How can a binder grip a surface where oily and aromatic side chains lie among charged ones? Covering nonpolar atoms releases water, but covering a charge is costly unless a partner replaces the water it loses. The largely helical site on our target, Yfhj from Bacillales, poses both problems at once.

The target sequence is: MNRNEQYERLAVILKEKNDVLNDSEAVTWVEVLWEDFETSLAKAGEPYPGEAKAFQYVIQQIDAYGAQLHLFQTKNEKFKHLMSKRNLH

The starting design, an 89-residue minibinder, is: MTVSQELAKLYLDYIEAKENGDDEKADYYKEKLEKFIEENFGDEYGLSGIVDGKQVNLDLDAIIHLIKSASKEEKKRIKERLERVIKEN

Modelled complex:
């Protein structure tokens, strides 16, 4: 199963817990979680432990925070569009 | 000491506290990790939100997940890699 297929599977699971996110947003938030895993480990000097561990991590985060994930803030420049300022109230 | 060396040292201190069952010391190092990551990696590491009125930082959850899911042998290898990061600069 390639990375994009894993993201899509996880996005389906995320949407079951979060009815605010559309399909594209759910896939993007899965990517945010996955890249946060990779970048956090890399900064600590840890090699990538494999996609099975990353998948399990994202499942755990969806189980713990999925319903509120659309309210989270990311400072990752790649995903700044999720944090659109036009949605501030 | 470089930013990468200091981060690795804090993770190593956290791992050792958890292995010793010293939850107070582990919480201390987790708090230091949160502050250090925010101060030094905020534009790359900042994935956070409010859950049940509490601030949560998912960057740190990645390392904690790796540590908690690691076998005894995997933890040994993680610690060896962290020690090498500390020494290589």
């Amino acid at each position: 199963m390639n990375r994009n297929e894993q993201y899509e599977r996880l996005a389906v699971i995320l949407k079951e817990k979060n009815d605010v996110l559309n399909d594209s947003e759910a896939v993007t938030w899965v990517e945010v979680l996955w890249e946060d895993f990779e970048t956090s480990l890399a900064k600590a000097g840890e090699p990538y432990p494999g996609e099975a561990k990353a998948f399990q991590y994202v499942i755990q985060q969806i189980d713990a925070y999925g319903a509120q994930l659309h309210l989270f803030q990311t400072k990752n420049e790649k995903f700044k569009h999720l944090m659109s300022k036009r949605n501030l109230h | 000491m470089t930013v990468s060396q200091e981060l690795a040292k804090l993770y190593l201190d956290y791992i050792e506290a958890k292995e010793n069952g010293d939850d107070e010391k582990a919480d201390y190092y987790k708090e230091k990790l949160e502050k250090f990551i925010e101060e030094n990696f905020g534009d790359e590491y900042g994935l956070s939100g409010i859950v049940d009125g509490k601030q949560v930082n998912l960057d740190l959850d990645a390392i904690i997940h790796l540590i908690k899911s690691a076998s005894k042998e995997e933890k040994k290898r993680i610690k060896e890699r962290l020690e090498r990061v500390i020494k290589e600069n």

Every structure and every rise or fall in binding here is computed, with no measurement to confirm it. Each trial edits the reference, meaning the best binder so far, and edits carry forward only when they improve on it.

What happens if we change Leu47 to Gln and Leu66 to Ile? Loop residue Leu47 rests against the target's Val32, Asp36, Phe72 and Thr74, while Leu66 in helix 3 meets the target's Leu41, Glu46 and Pro49. Predicted affinity falls sharply, and no reliable complex emerges. A polar amide may suit the greasy patch poorly, though either edit could be responsible.

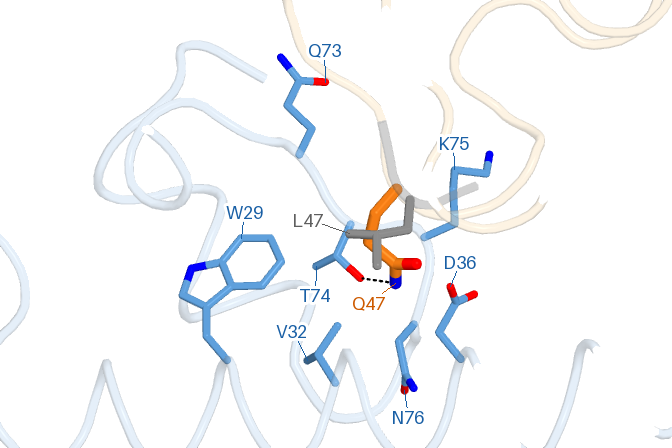
Leu47 to Gln, with the old side chain gray, the new one orange, and target residues including Val32, Asp36 and Thr74 blue. Only one of the repeated predictions is pictured each time, with dashes for its possible hydrogen bonds; the discussion ignores those that don't recur across predictions.

Does it matter if we change Phe41 to Tyr and Asp59 to Glu? Phe41 in helix 2 touches target Lys43; loop residue Asp59 makes a backbone hydrogen bond to target Ser40 and lies near target Asp36. The pair is predicted to be neutral. Tyr41 has no lasting contact, and Glu59 touches Ser40 but presumably still repels Asp36.

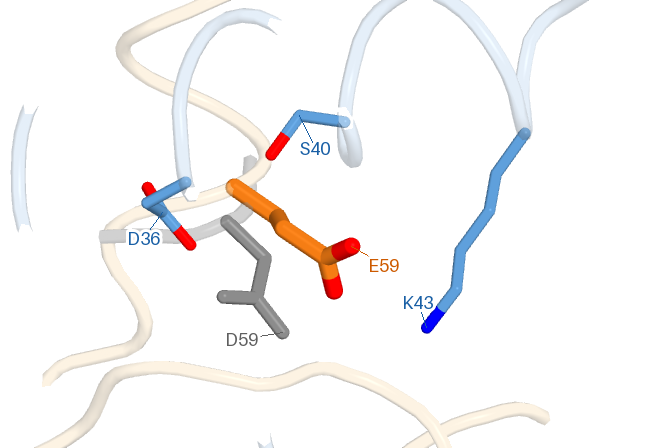
Asp59 to Glu beside target Asp36, Ser40 and Lys43.

What about Asp43 to Gln with Ile78 to Tyr? The loop aspartate grazes target Lys75, and Ile78 in helix 4 leans on target Glu46. Predicted binding is weaker. The binder's placement is uncertain, so contacts cannot tell us whether lost charge or added bulk matters.

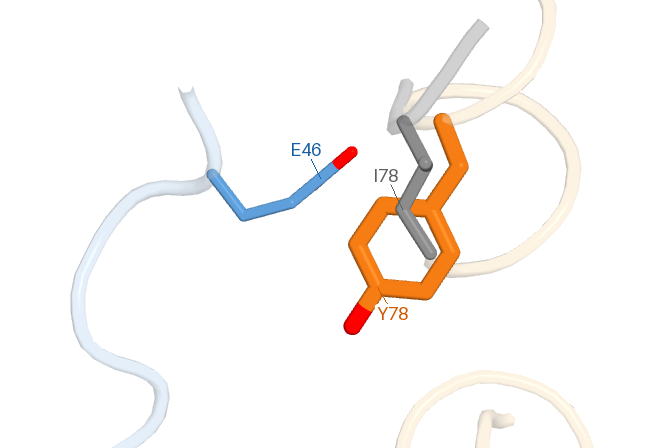
Ile78 to Tyr beside target Glu46.

How does the binder respond to Leu47 to Met and Ile78 to Thr? Leu47 lies against target Val32 and Phe72, and Ile78 against target Glu46. The calculation disfavors the pair and settles on no dependable pose. Methionine is more flexible and threonine smaller, so either might loosen the fit.

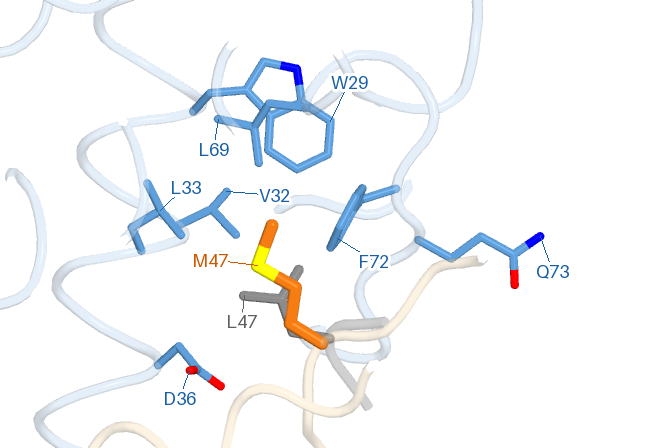
Leu47 to Met among target Trp29, Val32, Asp36 and Phe72.

What is one methyl group worth when we change Ala62 to Gly? This helix 3 alanine sits against the target's Phe37 and Tyr57. Predicted affinity is lower, with no trustworthy pose. Glycine probably leaves a gap beside the rings and makes the helix less stable.

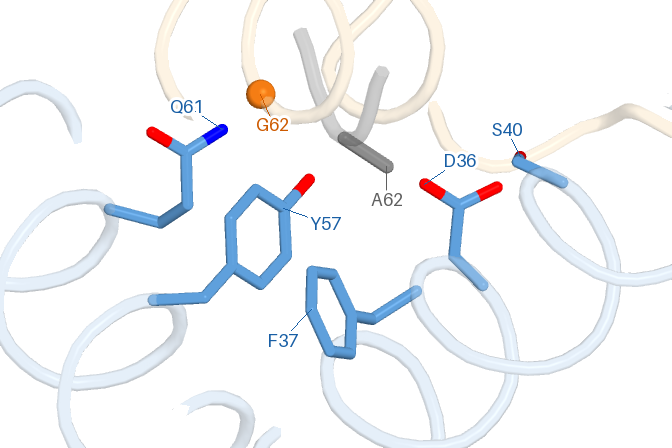
Ala62 to Gly, laid onto the earlier pose, near target Phe37 and Tyr57.

What follows from changing Val85 to Pro, at a helix 4 position with no steady hold on the target? Predicted affinity falls, and the complex is poorly defined. Proline cannot donate a backbone hydrogen bond, so it may disturb the helix that presents the binder's Arg81.

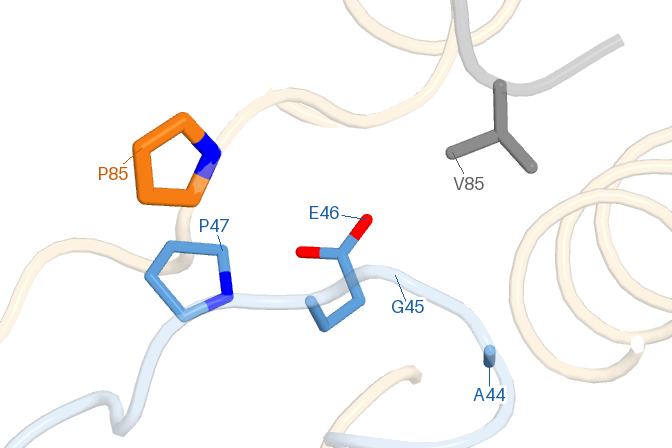
Val85 to Pro, laid onto the earlier pose, near target Glu46 and Pro47.

What if we change Asp61 to Tyr in helix 3, where the aspartate hydrogen-bonds to target Gln61? Predicted binding is about the same. The ring only brushes the target's Tyr57, Gln61 and Tyr65, while binder His65 gains contact with target Gln56, perhaps offsetting the lost bond.

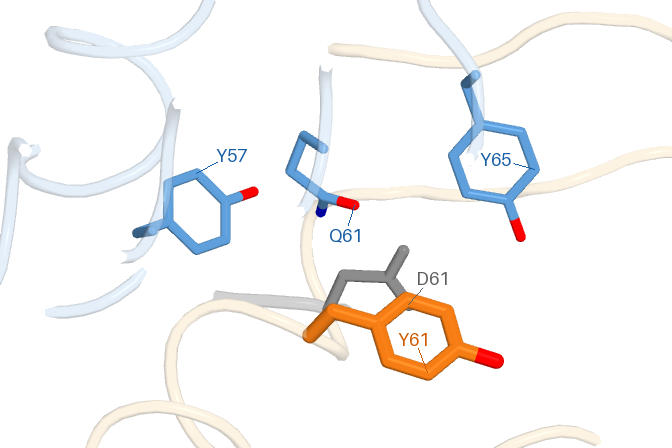
Asp61 to Tyr beside target Tyr57, Gln61 and Tyr65.

And Arg81 to Ile? This helix 4 arginine forms a salt bridge with target Glu46 and lies against target Pro47. The edit is predicted to be strongly deleterious, leaving no convincing pose. A short hydrocarbon cannot pair with the acid, which likely explains the loss.

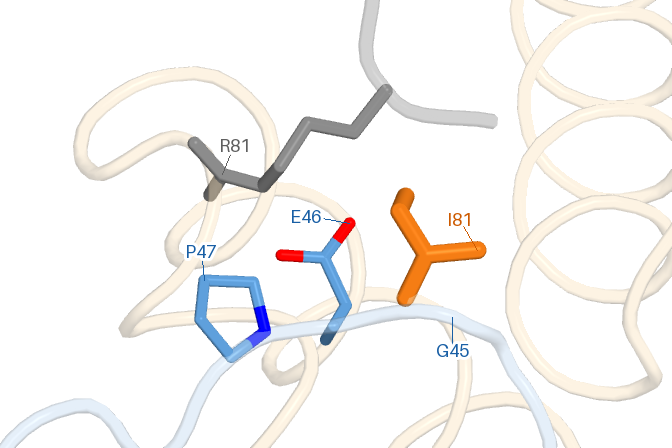
Arg81 to Ile, laid onto the earlier pose, near target Gly45, Glu46 and Pro47.

How do Leu7 to Ile and Leu66 to Val fare? Leu7 in helix 1 just reaches target Lys43 and Ala44; Leu66 meets target Leu41, Glu46 and Pro49. Predicted affinity holds level. Ile7 settles on Ala44, and Val66 touches target Phe37, Leu41 and Glu46, suggesting that both positions accept some reshaping.

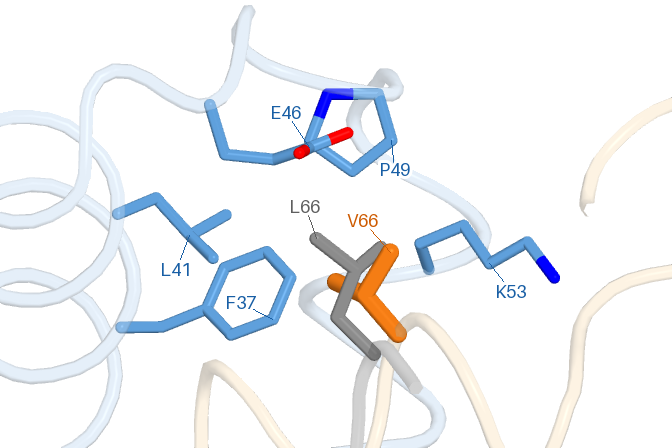
Leu66 to Val among target Phe37, Leu41, Glu46 and Pro49.

What comes of changing Glu74 to Trp in helix 4, where the acid pairs with target Lys53? Predicted binding weakens, and the binder cannot be placed reliably. Losing the salt bridge is a plausible cause, though the large ring may also fit badly.

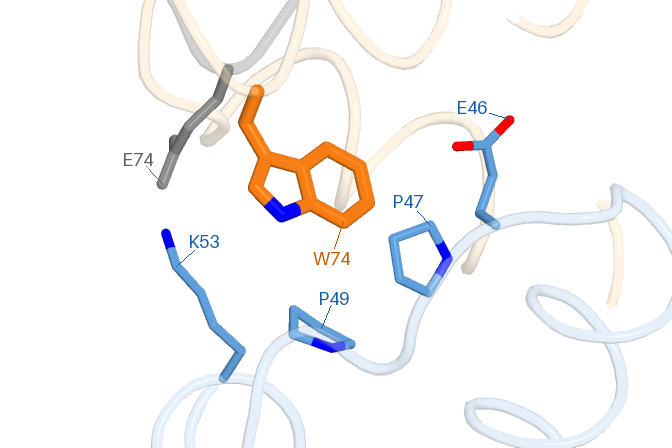
Glu74 to Trp near target Pro49 and Lys53.

What does exchanging rings do, with His65 to Phe? The helix 3 histidine rests on target Tyr57 and hydrogen-bonds to target Gln60. Predicted affinity rises, and this design becomes the reference. Phe65 contacts the target's Phe37, Lys53, Gln56 and Tyr57, so broader nonpolar packing seems to outweigh the hydrogen bond.

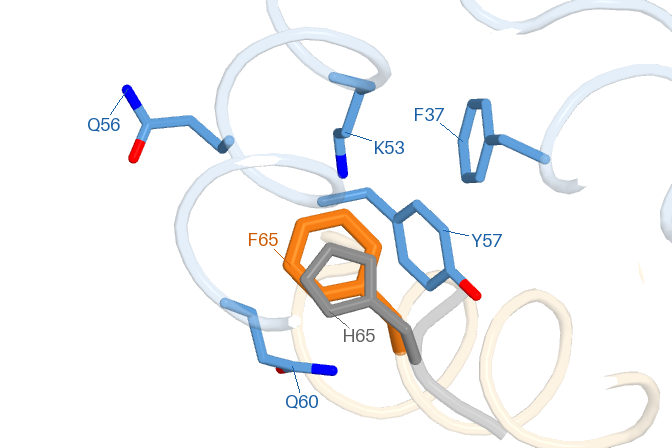
His65 to Phe among target Phe37, Lys53, Gln56, Tyr57 and Gln60.

With Phe65 in place, what does Leu66 to Gln do? The leucine still meets target Leu41, Glu46 and Pro49. The edit is predicted to be neutral. Of these partners Gln66 keeps only Leu41, which suggests that a fully nonpolar side chain is optional here.

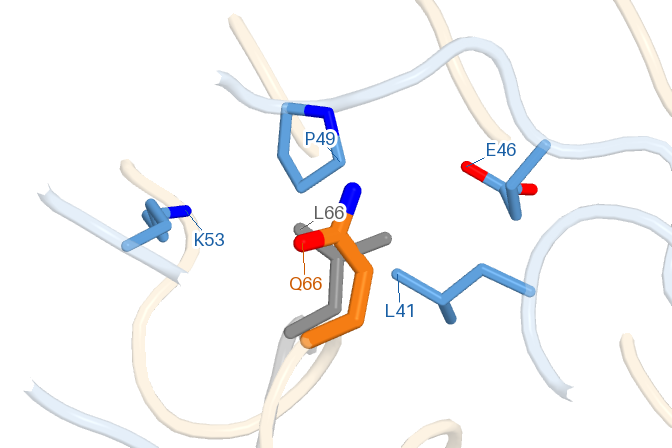
Leu66 to Gln near target Leu41, Glu46 and Pro49.

Where do Leu58 to Tyr and Arg81 to Gln take us? Loop residue Leu58 touches target Tyr65 and Phe72; Arg81 pairs with target Glu46 and hydrogen-bonds to the target backbone at Ala44 and Gly45. Predicted affinity is lower. Tyr58 keeps both aromatic neighbors, while Gln81 keeps the Gly45 bond but lacks the salt bridge. That fits a need for positive charge at 81, although the tyrosine may contribute.

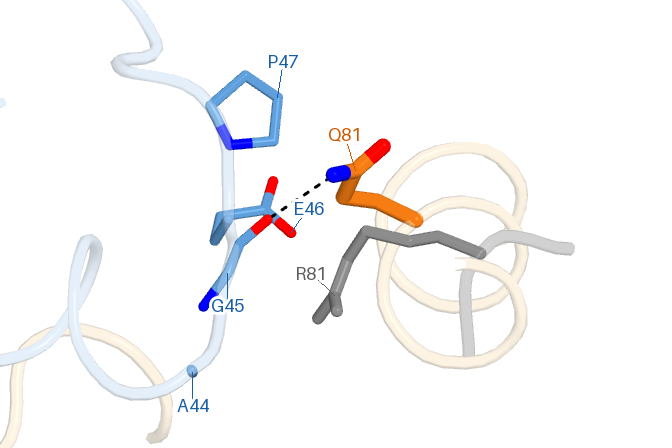
Arg81 to Gln beside target Ala44, Gly45, Glu46 and Pro47.

What happens when helix 3 takes Ala62 to Leu and Ile63 to Trp? Ala62 faces target Phe37 and Tyr57, and Ile63 faces target Leu41 and Ala44. The calculation strongly disfavors the pair and finds no credible arrangement. Either larger side chain could crowd a closely fitting surface.

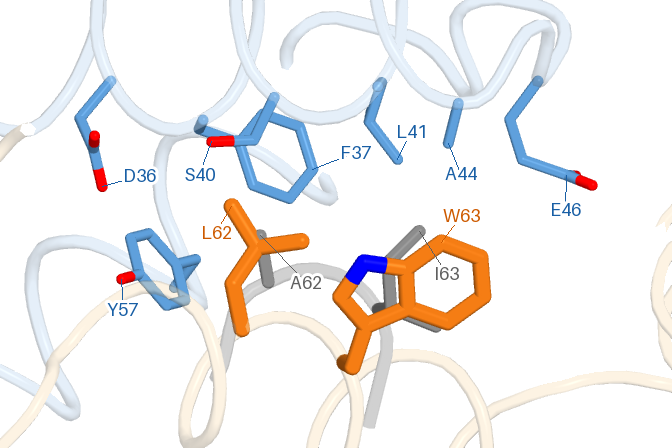
Ala62 to Leu and Ile63 to Trp near target Phe37, Leu41, Ala44 and Tyr57.

What of Ile37 to Trp, in helix 2, where the isoleucine makes no consistent target contact? Predicted affinity is much higher, and Trp37 joins Phe65 in the reference. The indole lies across the target's Ser40, Lys43 and Ala44, probably covering surface that isoleucine cannot reach. The gain comes even though binder Tyr11 and Ile63 lose contact with Ala44.

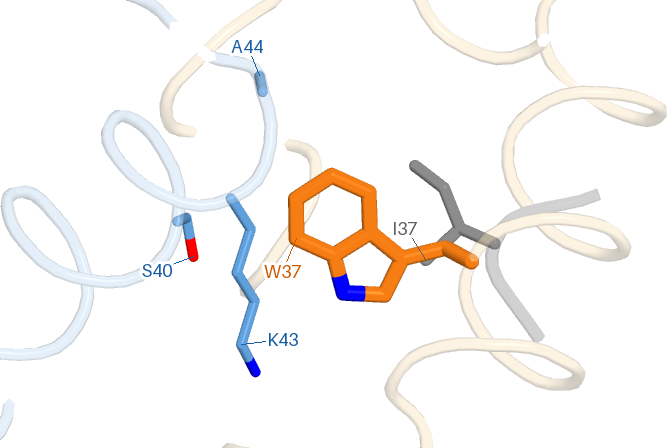
Ile37 to Trp beside target Ser40, Lys43 and Ala44.

How does Tyr45 to Lys play out? This loop tyrosine lies against target Lys43 and Asn76. Predicted binding is weaker. Lys45 only skims target Lys75, so the likely costs are lost ring packing and a positive charge near the target's lysines.

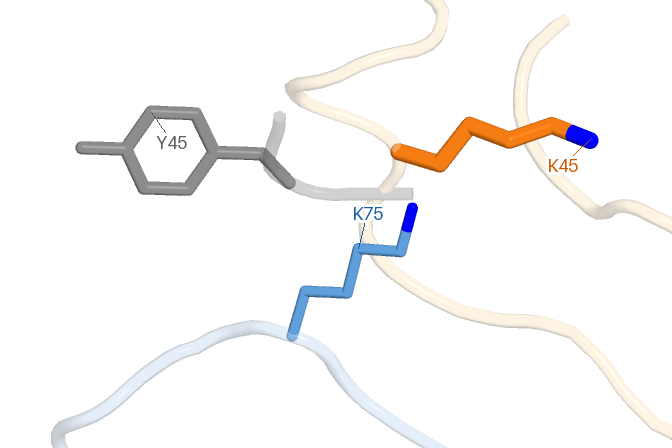
Tyr45 to Lys near target Lys75, with the old binder laid onto the new pose.

What if Asp61 to Tyr returns, now with Glu74 to Leu? Asp61 touches target Tyr57 and hydrogen-bonds to target Gln61, while Glu74 pairs with target Lys53. The combination is predicted to be deleterious. Tyr61 again makes glancing contacts, and Leu74 finds no steady partner. The tyrosine's neutral showing on an earlier reference points toward the lost salt bridge, without proving it.

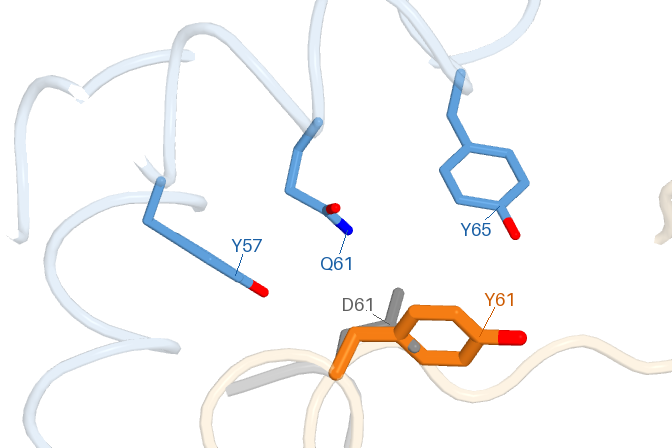
Asp61 to Tyr near target Tyr57, Gln61 and Tyr65.

What would you expect from Leu7 to Val and Leu58 to Arg? Leu7 touches target Ala44, and Leu58 target Tyr65 and Phe72. Predicted binding is stronger, and both edits enter the reference. Val7 stays on Ala44. Arg58 keeps Tyr65, forms a salt bridge with target Asp36 and hydrogen-bonds to target Tyr57 and Gln61, while binder Asp59 no longer sits close to Asp36. Better charge pairing is the likely reason, though neither edit is tested alone.

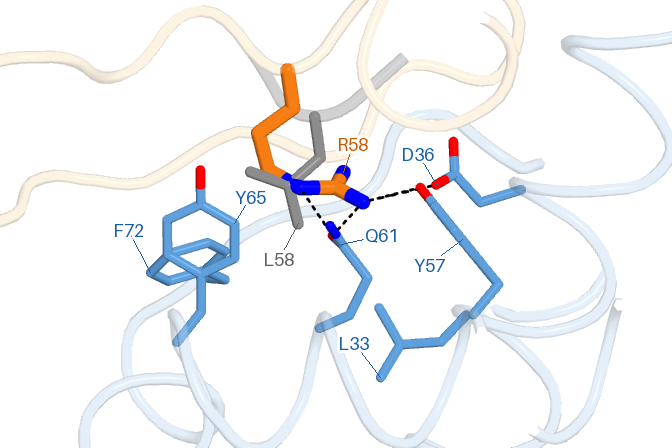
Leu58 to Arg among target Asp36, Tyr57, Gln61 and Tyr65.

What results from Val7 to Leu with Phe41 to Pro? Val7 rests on target Ala44, and Phe41 on target Lys43. Predicted affinity falls steeply. Neither new residue holds a contact, and binder Trp37 loses target Ser40 and Ala44. Since earlier references carry Leu7, distortion of helix 2 by proline is the more plausible explanation.

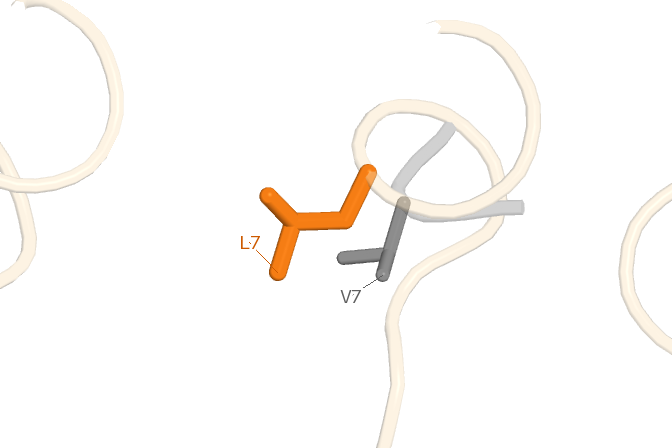
Val7 to Leu, with the old binder laid onto the new pose and no target residue near enough to draw.

The best design carries Leu7 to Val, Ile37 to Trp, Leu58 to Arg and His65 to Phe. Its predicted affinity is far higher than that of the start, and its interface is modelled with confidence.

Its sequence is: MTVSQEVAKLYLDYIEAKENGDDEKADYYKEKLEKFWEENFGDEYGLSGIVDGKQVNRDLDAIIFLIKSASKEEKKRIKERLERVIKEN

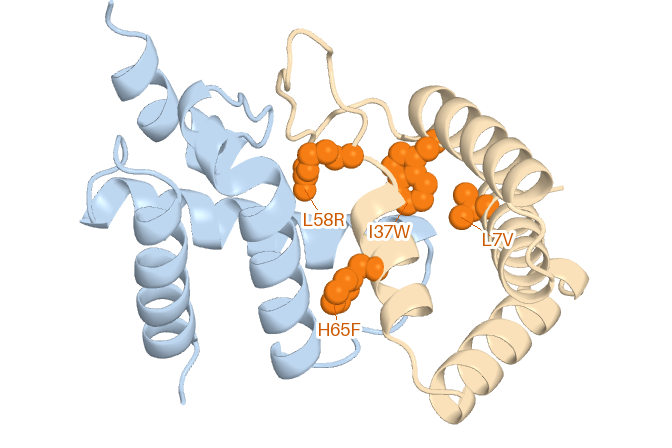
The final complex, with the target pale blue, the binder pale orange, and side chains that differ from the start as orange spheres.

So what does this target want from a binder? The predictions favor aromatic rings where they can spread across the surface: Trp37 over target Ser40, Lys43 and Ala44, Phe65 against target Tyr57, and Tyr45 beside target Asn76. They favor a small alanine at binder position 62, facing target Phe37 and Tyr57. They also support keeping nonpolar Leu47 against target Trp29, Val32 and Phe72, although it is only ever edited alongside another residue. Its neighbors Gly46 and Ser48 hydrogen-bond backbone to backbone with target Lys75 and Gln73.

Around that packing, the predictions favor complementary charges, with Arg81 for target Glu46 and probably Arg58 for target Asp36. Glu74 seems worth keeping too, though its salt bridge is absent from the final model. Binder positions 61 and 66 appear more forgiving. The predictions argue against removing those charge partners, putting lysine at 45, enlarging 62 and 63 together, and placing glycine at 62 or proline in the binder's helices.